# Mutations in a minibinder against FAD synthase

A glutamate projects from a helix of FAD synthase from Candidatus Woesearchaeota, placing a negative charge beside a cluster of exposed leucines. This enzyme is the target of a 94-residue minibinder. All structures and outcomes here are computed predictions, untested by experiment.

Target sequence: MEDSRARVMVFGTFDLLHKGHLNFLSHARRYGELFVVVARDETVRDVKGITPVHDENRRLLEIEKSGLADHVLLGNHDDKFRVIEQVRPDLICLGYDQSSFTSNLEGELKRRGLKTRVIRLKPYMPHIYKSRYVRGRIGNQSLKSARPQP

Starting binder: MSPRAALRLVRAVEARLGGRRARLTGINLIDSPRRGTPRYLLILSFATADGPAVYQLPLSPAETRRFLRAAERVRRRGVAEVELNGVRLRLVRR

Predicted complex (target, then binder):
Amino acid sequence: MEDSRARVMVFGTFDLLHKGHLNFLSHARRYGELFVVVARDETVRDVKGITPVHDENRRLLEIEKSGLADHVLLGNHDDKFRVIEQVRPDLICLGYDQSSFTSNLEGELKRRGLKTRVIRLKPYMPHIYKSRYVRGRIGNQSLKSARPQP
Amino acid sequence: MSPRAALRLVRAVEARLGGRRARLTGINLIDSPRRGTPRYLLILSFATADGPAVYQLPLSPAETRRFLRAAERVRRRGVAEVELNGVRLRLVRR
């Protein structure tokens, strides 16, 4: 069936899912069929210098459990645009603080022949639900798997 | 039949990943009509003894045909096994 619903894509680490993440996904899904791309563990370490509390598989499954996404995928560490080419979304929704990813996004989309539009969604109380705060509460467990953060 | 129609007909109940058995907890299919990329990306989610595992399997045309033939065997016989990109799946009727 050639359903013409707009394809909407979002990216994130989504570690320790919280209300801020859920509200972002709820907002994005209003634009169409929602594809959520979960950052690989290696990507998070390279970009943010931290190891997520939950590995990429767990983070993906928690988003699936939320029921807010139509599809959930793992991203590509070596070429972050490969998943965009596979899905060919009509719209990418960016979160409040994704400036490092966005600095070359529109240029790269154009270079790859993608007509994807990009918008930024307004933040929903991002300071209350930061992953760093939640990570601190969980950090009473063994620190063997934890990494120092900047 | 299309891979989407096959997914409506079958569910996977068991998988083997490098010899380990795992219970499949989710299956999803993403299509892309773009030339030069795999037409179908199959996403398999598992509960394993070591925690959740997820495999994203771009399907070659040969693998797509194997999946469809397995779905047809399920239609006829109620059960089939198929190997896709190193993952052996046991499929049954929905």

The starting binder has no reliably predicted position on the target. Each variant is made from the running best and compared with it, and all mutations are in the binder.

## 1. I43K/Q56V

Predicted binding is reduced by I43K/Q56V. The pair puts a charge in place of a hydrophobic side chain on strand 3 and removes an amide from strand 4. Neither design docks convincingly, so contacts cannot explain the loss.

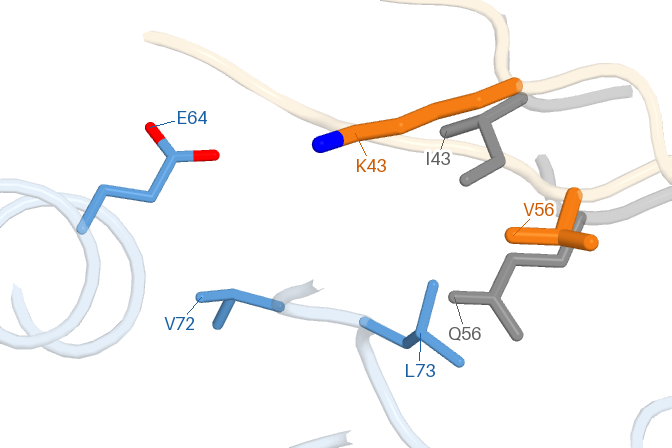
I43K/Q56V near target E64, V72 and L73, with the old binder laid onto the new pose; old side chains are gray, new ones orange and target residues blue. In every panel, a dashed line is a polar contact in that particular model; the text goes by what most predictions agree on, which may be fewer bonds.

## 2. I30L/Q56E

I30L/Q56E is predicted to impair binding. It reshapes a hydrophobic side chain on strand 2 and makes position 56 acidic, again without a dependable pose to interpret. The starting binder remains the running best.

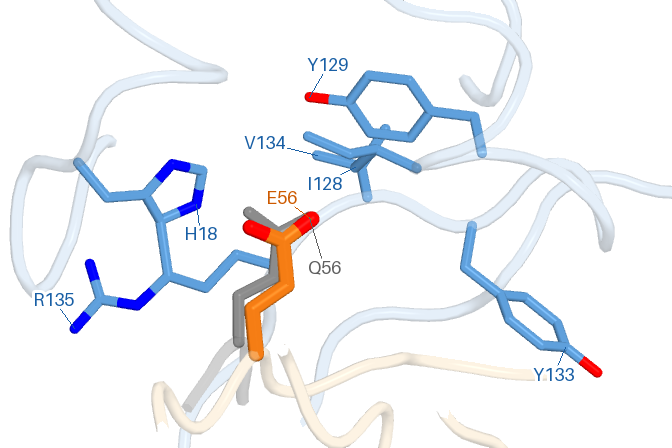
Q56E with target H18, I128, Y129, Y133, V134 and R135, the old binder laid onto the new pose.

## 3. I27M/N28S

The predicted effect of I27M/N28S is positive, and both strand 2 mutations are carried forward. The binder now takes a defined position, in which its S28 grazes target H71 and its M27 makes no persistent target contact. The smaller serine may fit better beside the histidine, but neither mutation is tested alone.

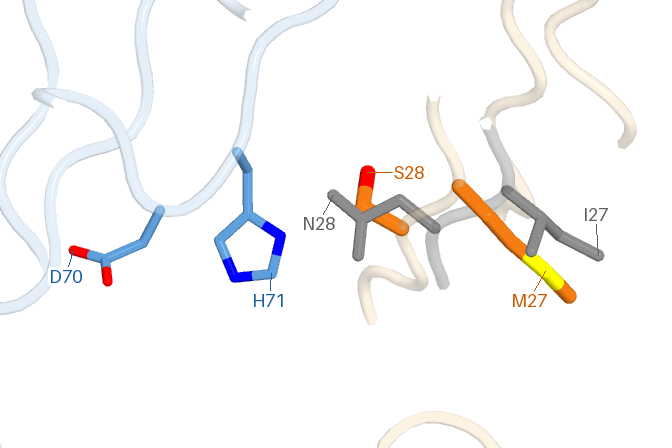
I27M/N28S with target D70 and H71.

## 4. P52N/V54I

With P52N/V54I, predicted binding is greatly reduced. In the running best, binder P52 rests against target N57, R58 and L61 and forms a backbone hydrogen bond to N57, while binder V54 meets target N57 and L60. The variant has no reliable pose. Added polarity, added bulk or both may spoil the fit of strand 4 against the target helix.

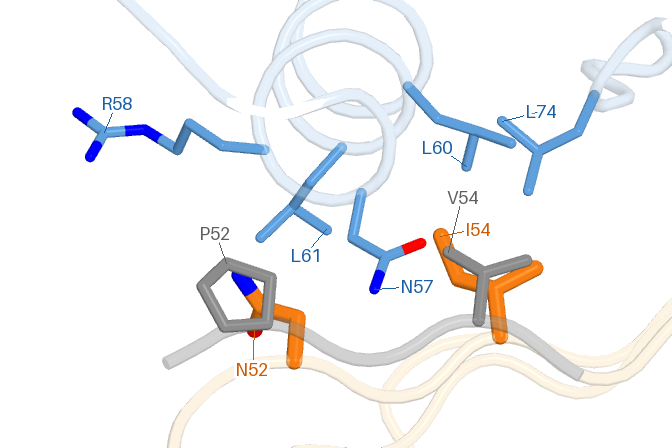
P52N/V54I with target N57, R58, L60, L61 and L74.

## 5. R4P/S45M

R4P/S45M leaves predicted binding essentially unchanged and is not kept. On binder helix 1, proline removes salt bridges to target D3 and E33, but also a positive charge close to target R7. On strand 3, methionine trades the serine's hydrogen bond to target E64 for packing against target L60 and E64. These gains and losses may cancel.

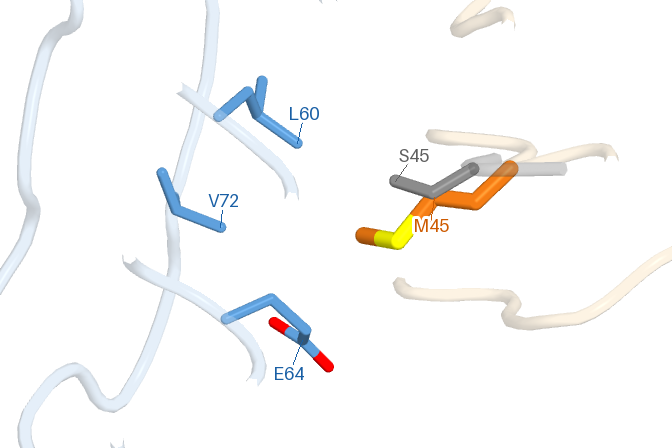
S45M with target L60, E64 and V72.

## 6. A47I

A47I is predicted to improve binding and joins the running best. The alanine on strand 3 has no lasting contact with the target, whereas isoleucine just reaches target L61. Extending a hydrophobic side chain toward an exposed leucine plausibly helps, although the contact is light.

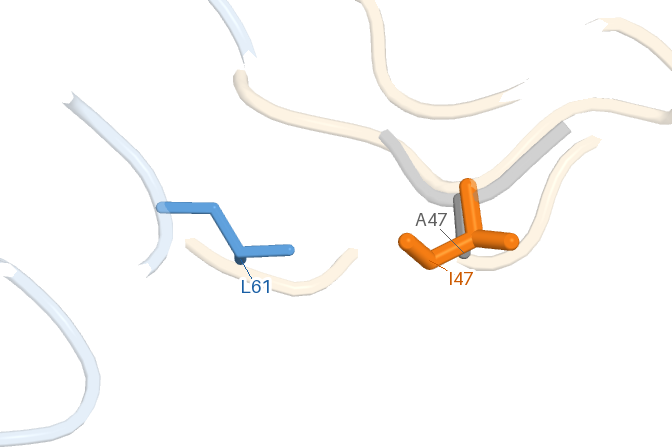
A47I with target L61.

## 7. Q56A

Predicted binding is sharply reduced by Q56A. Binder Q56 lies against target L73 and L74 and hydrogen bonds to the L74 backbone. Alanine has neither the reach nor the amide for this, and the binder can no longer be placed with confidence. The glutamine therefore appears to anchor strand 4.

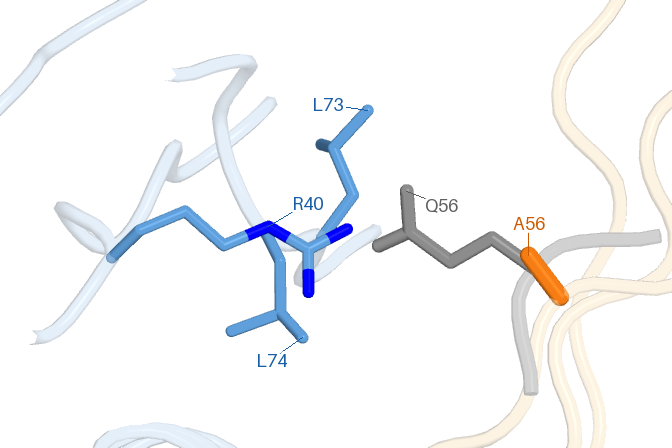
Q56A laid onto the earlier design's pose, with target R40, L73 and L74.

## 8. L41T/P52A

L41T/P52A has a negative predicted effect. On strand 3, threonine replaces packing against target Q86 with a hydrogen bond. Binder A52 keeps the proline's contacts with target N57 but not those with R58 and L61. Elsewhere, binder I47 settles against target L61, while binder D31 loses its salt bridge to target R7 and binder Q56 its packing on target L73. The cost cannot be assigned to either mutation.

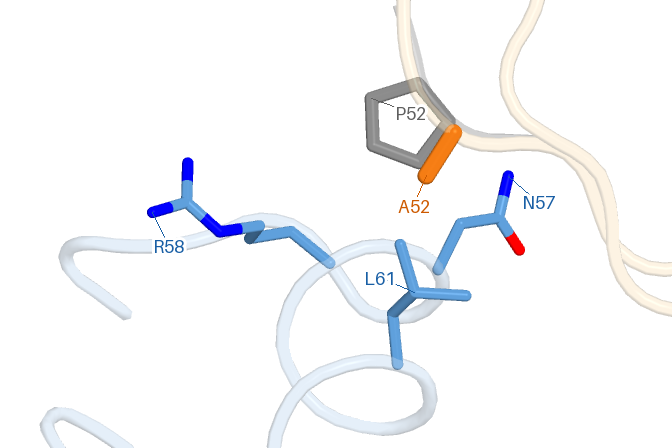
P52A with target N57, R58 and L61.

## 9. L29V/Q56P

L29V/Q56P is predicted to impair binding severely, and no dependable pose remains. Binder L29, on strand 2, only brushes target H71. Proline at 56 removes the amide that bonds to the backbone of target L74, and it generally fits strands poorly. Given Q56A, it is the likelier cause, though L29V may contribute.

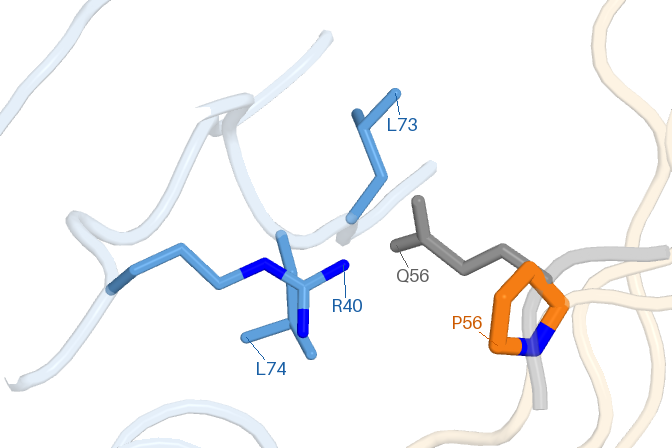
Q56P laid onto the earlier design's pose, with target R40, L73 and L74.

## 10. R8I/S32H

With R8I/S32H, predicted binding is reduced. Position 8, on helix 1, makes no consistent target contact in either design. In a binder loop, H32 still lies against target Q86 but lacks the serine's hydrogen bond to that residue's backbone, which may account for the decline.

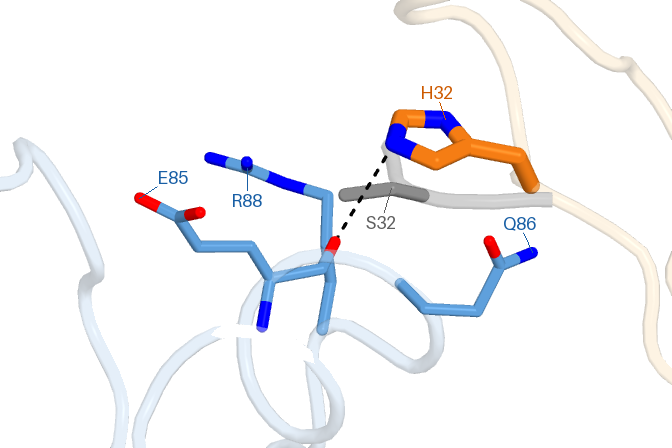
S32H with target E85, Q86 and R88.

## 11. S45W

The predicted effect of S45W is strongly negative. Tryptophan gives up the hydrogen bond to target E64 and packs against target L60 and E64. Methionine does the same in a neutral variant, so bulk is the more likely problem. The neighboring strand appears to shift: binder P52 loses its contacts with target N57 and R58, and the backbone hydrogen bond to N57 passes to binder V54.

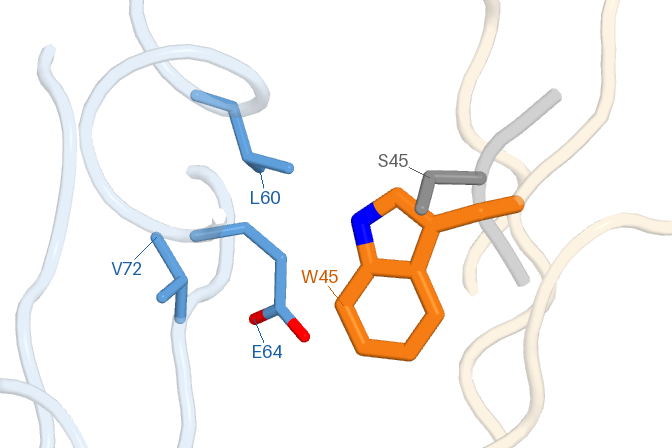
S45W with target L60, E64 and V72.

## 12. S28L/R34E

S28L/R34E greatly reduces predicted binding and leaves the binder's placement uncertain. Beforehand, binder S28 lightly touches target H71, and binder R34, in a loop, has no stable target partner. Leucine may crowd the histidine, consistent with the earlier gain when this position shrinks, but the charge reversal could also matter.

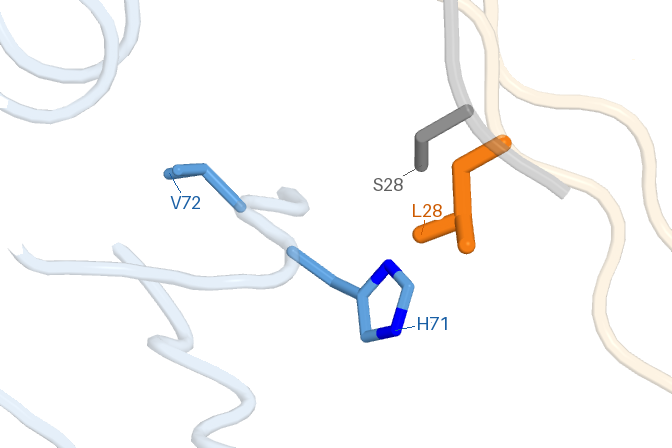
S28L with target H71 and V72.

## 13. R4A/L41D

For R4A/L41D, predicted binding is much reduced, with no trustworthy pose. Alanine removes both a salt bridge to target E33 and a like charge near target R7. Aspartate puts a charge where leucine packs against target Q86. Because R4 is also lost in the neutral variant 5, suspicion falls more on L41D.

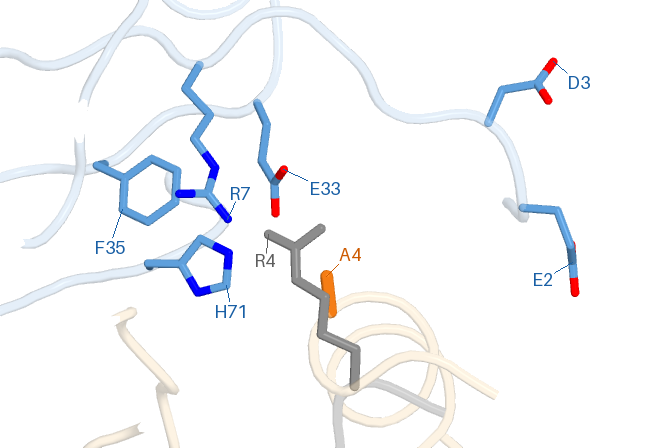
R4A with target E2, D3, R7, E33, F35 and H71.

## 14. D31Q/I47W

Predicted binding is about the same with D31Q/I47W, which is not adopted. On strand 2, Q31 keeps the backbone hydrogen bond to target R7 but loses the salt bridge, while binder W47 packs more fully against target L61. Binder R4 gains a salt bridge to target E2, and binder S32 loses its packing on target Q86. These changes may offset one another.

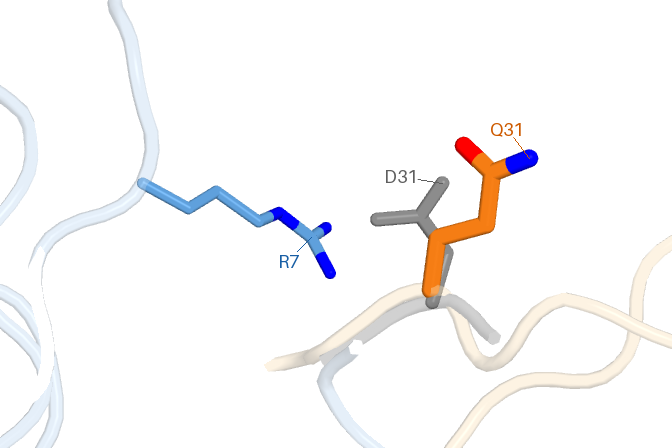
D31Q with target R7.

## 15. R4P/P52Q

R4P/P52Q is predicted to impair binding substantially. Binder P4 lacks the arginine's salt bridge to target E33, and binder Q52 retains contact with target N57 and L61 but not R58. The salt bridge from binder D31 to target R7 also disappears, as does the packing of binder P33 on target R88. With R4P tolerated in variant 5, a long polar side chain at 52 seems the more probable cause.

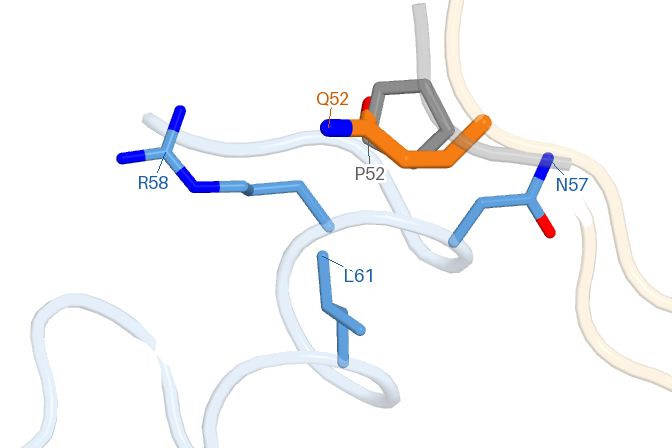
P52Q with target N57, R58 and L61.

## 16. E14P/P52A

Predicted binding is improved by E14P/P52A, and both mutations are kept. Position 14, on strand 1, has no regular target contact before or after. Binder A52 preserves the backbone hydrogen bond to target N57 and packing on N57 and L61, but loses R58, and binder P33 parts from target R88. These contacts do not explain the gain. P52A also occurs in the unfavorable variant 8, so the accompanying mutation appears to matter.

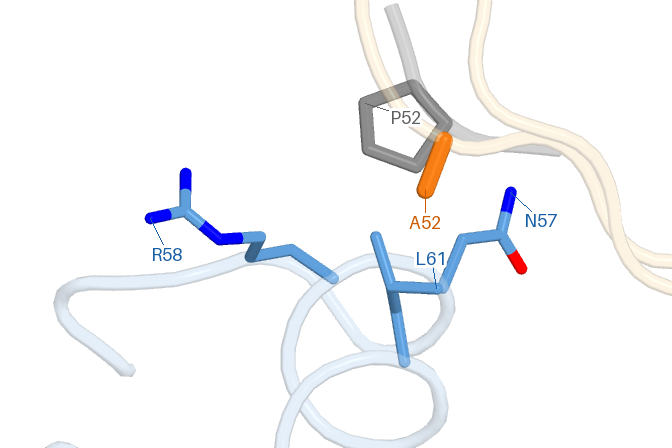
P52A with target N57, R58 and L61.

## 17. I43V/S45N

I43V/S45N has a large negative predicted effect and is discarded. Binder V43 still packs against target L73, and binder N45 keeps a hydrogen bond to target E64 while adding packing on L60 and E64. Binder S28 also gains packing on target H71. However, binder A52 loses target L61, and binder V54 no longer packs on target N57. As with tryptophan, the new shape at 45 may displace strand 4, although I43V could share responsibility.

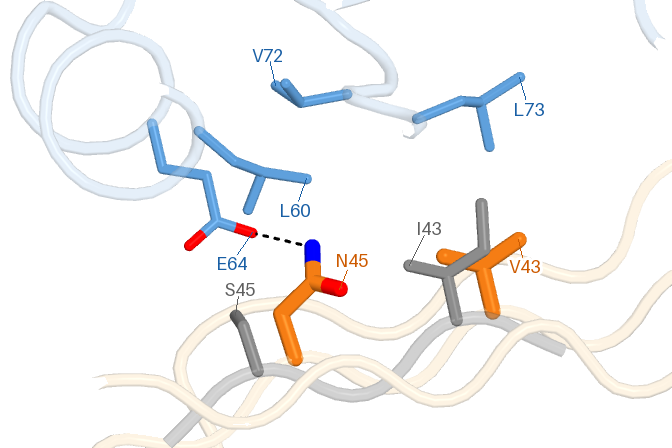
I43V/S45N with target L60, E64, V72 and L73.

## Final design and target preferences

The overall best is variant 16, which carries E14P/I27M/N28S/A47I/P52A. Its predicted binding is greatly improved over the start, and its modelled interface is well defined.

Final binder: MSPRAALRLVRAVPARLGGRRARLTGMSLIDSPRRGTPRYLLILSFITADGAAVYQLPLSPAETRRFLRAAERVRRRGVAEVELNGVRLRLVRR

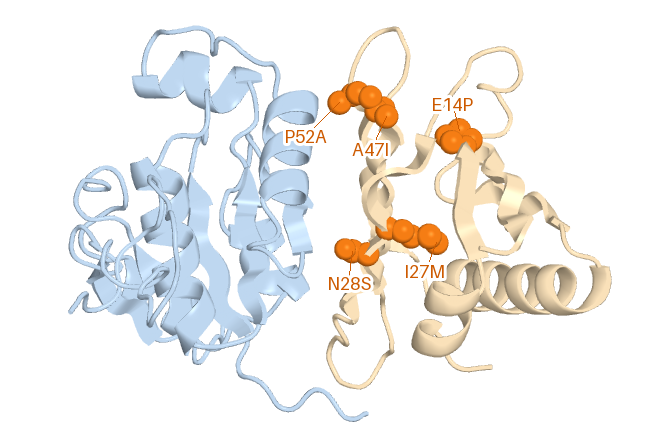
The final complex, with the target pale blue, the binder pale orange and side chains that differ from the start as orange spheres.

The predictions favor a binder sheet that covers the target's exposed leucines and hydrogen bonds to the polar groups around them. The clearest preference is for glutamine at binder position 56, against target L73 and L74 and bonded to the L74 backbone. Nonpolar binder residues supply much of the cover: I30 on target F35 and H71, I43 on L73, A52 on N57 and L61, and V54 on N57, L60 and L74. Isoleucine is preferred to alanine at 47, although its light contact with target L61 does not persist in the final model.

Small polar side chains suit binder positions 28, 32 and 45, where serines hydrogen bond to target H71, the Q86 backbone and E64, respectively. Binder D31 adds a backbone hydrogen bond to target R7.

Single mutations argue against alanine at 56 and tryptophan at 45, though methionine at 45 appears tolerated. Less certainly, because the mutations come in pairs, the predictions disfavor other replacements of Q56, leucine at 28, histidine at 32, polar or acidic residues at 41, asparagine at 45 and amide side chains at 52.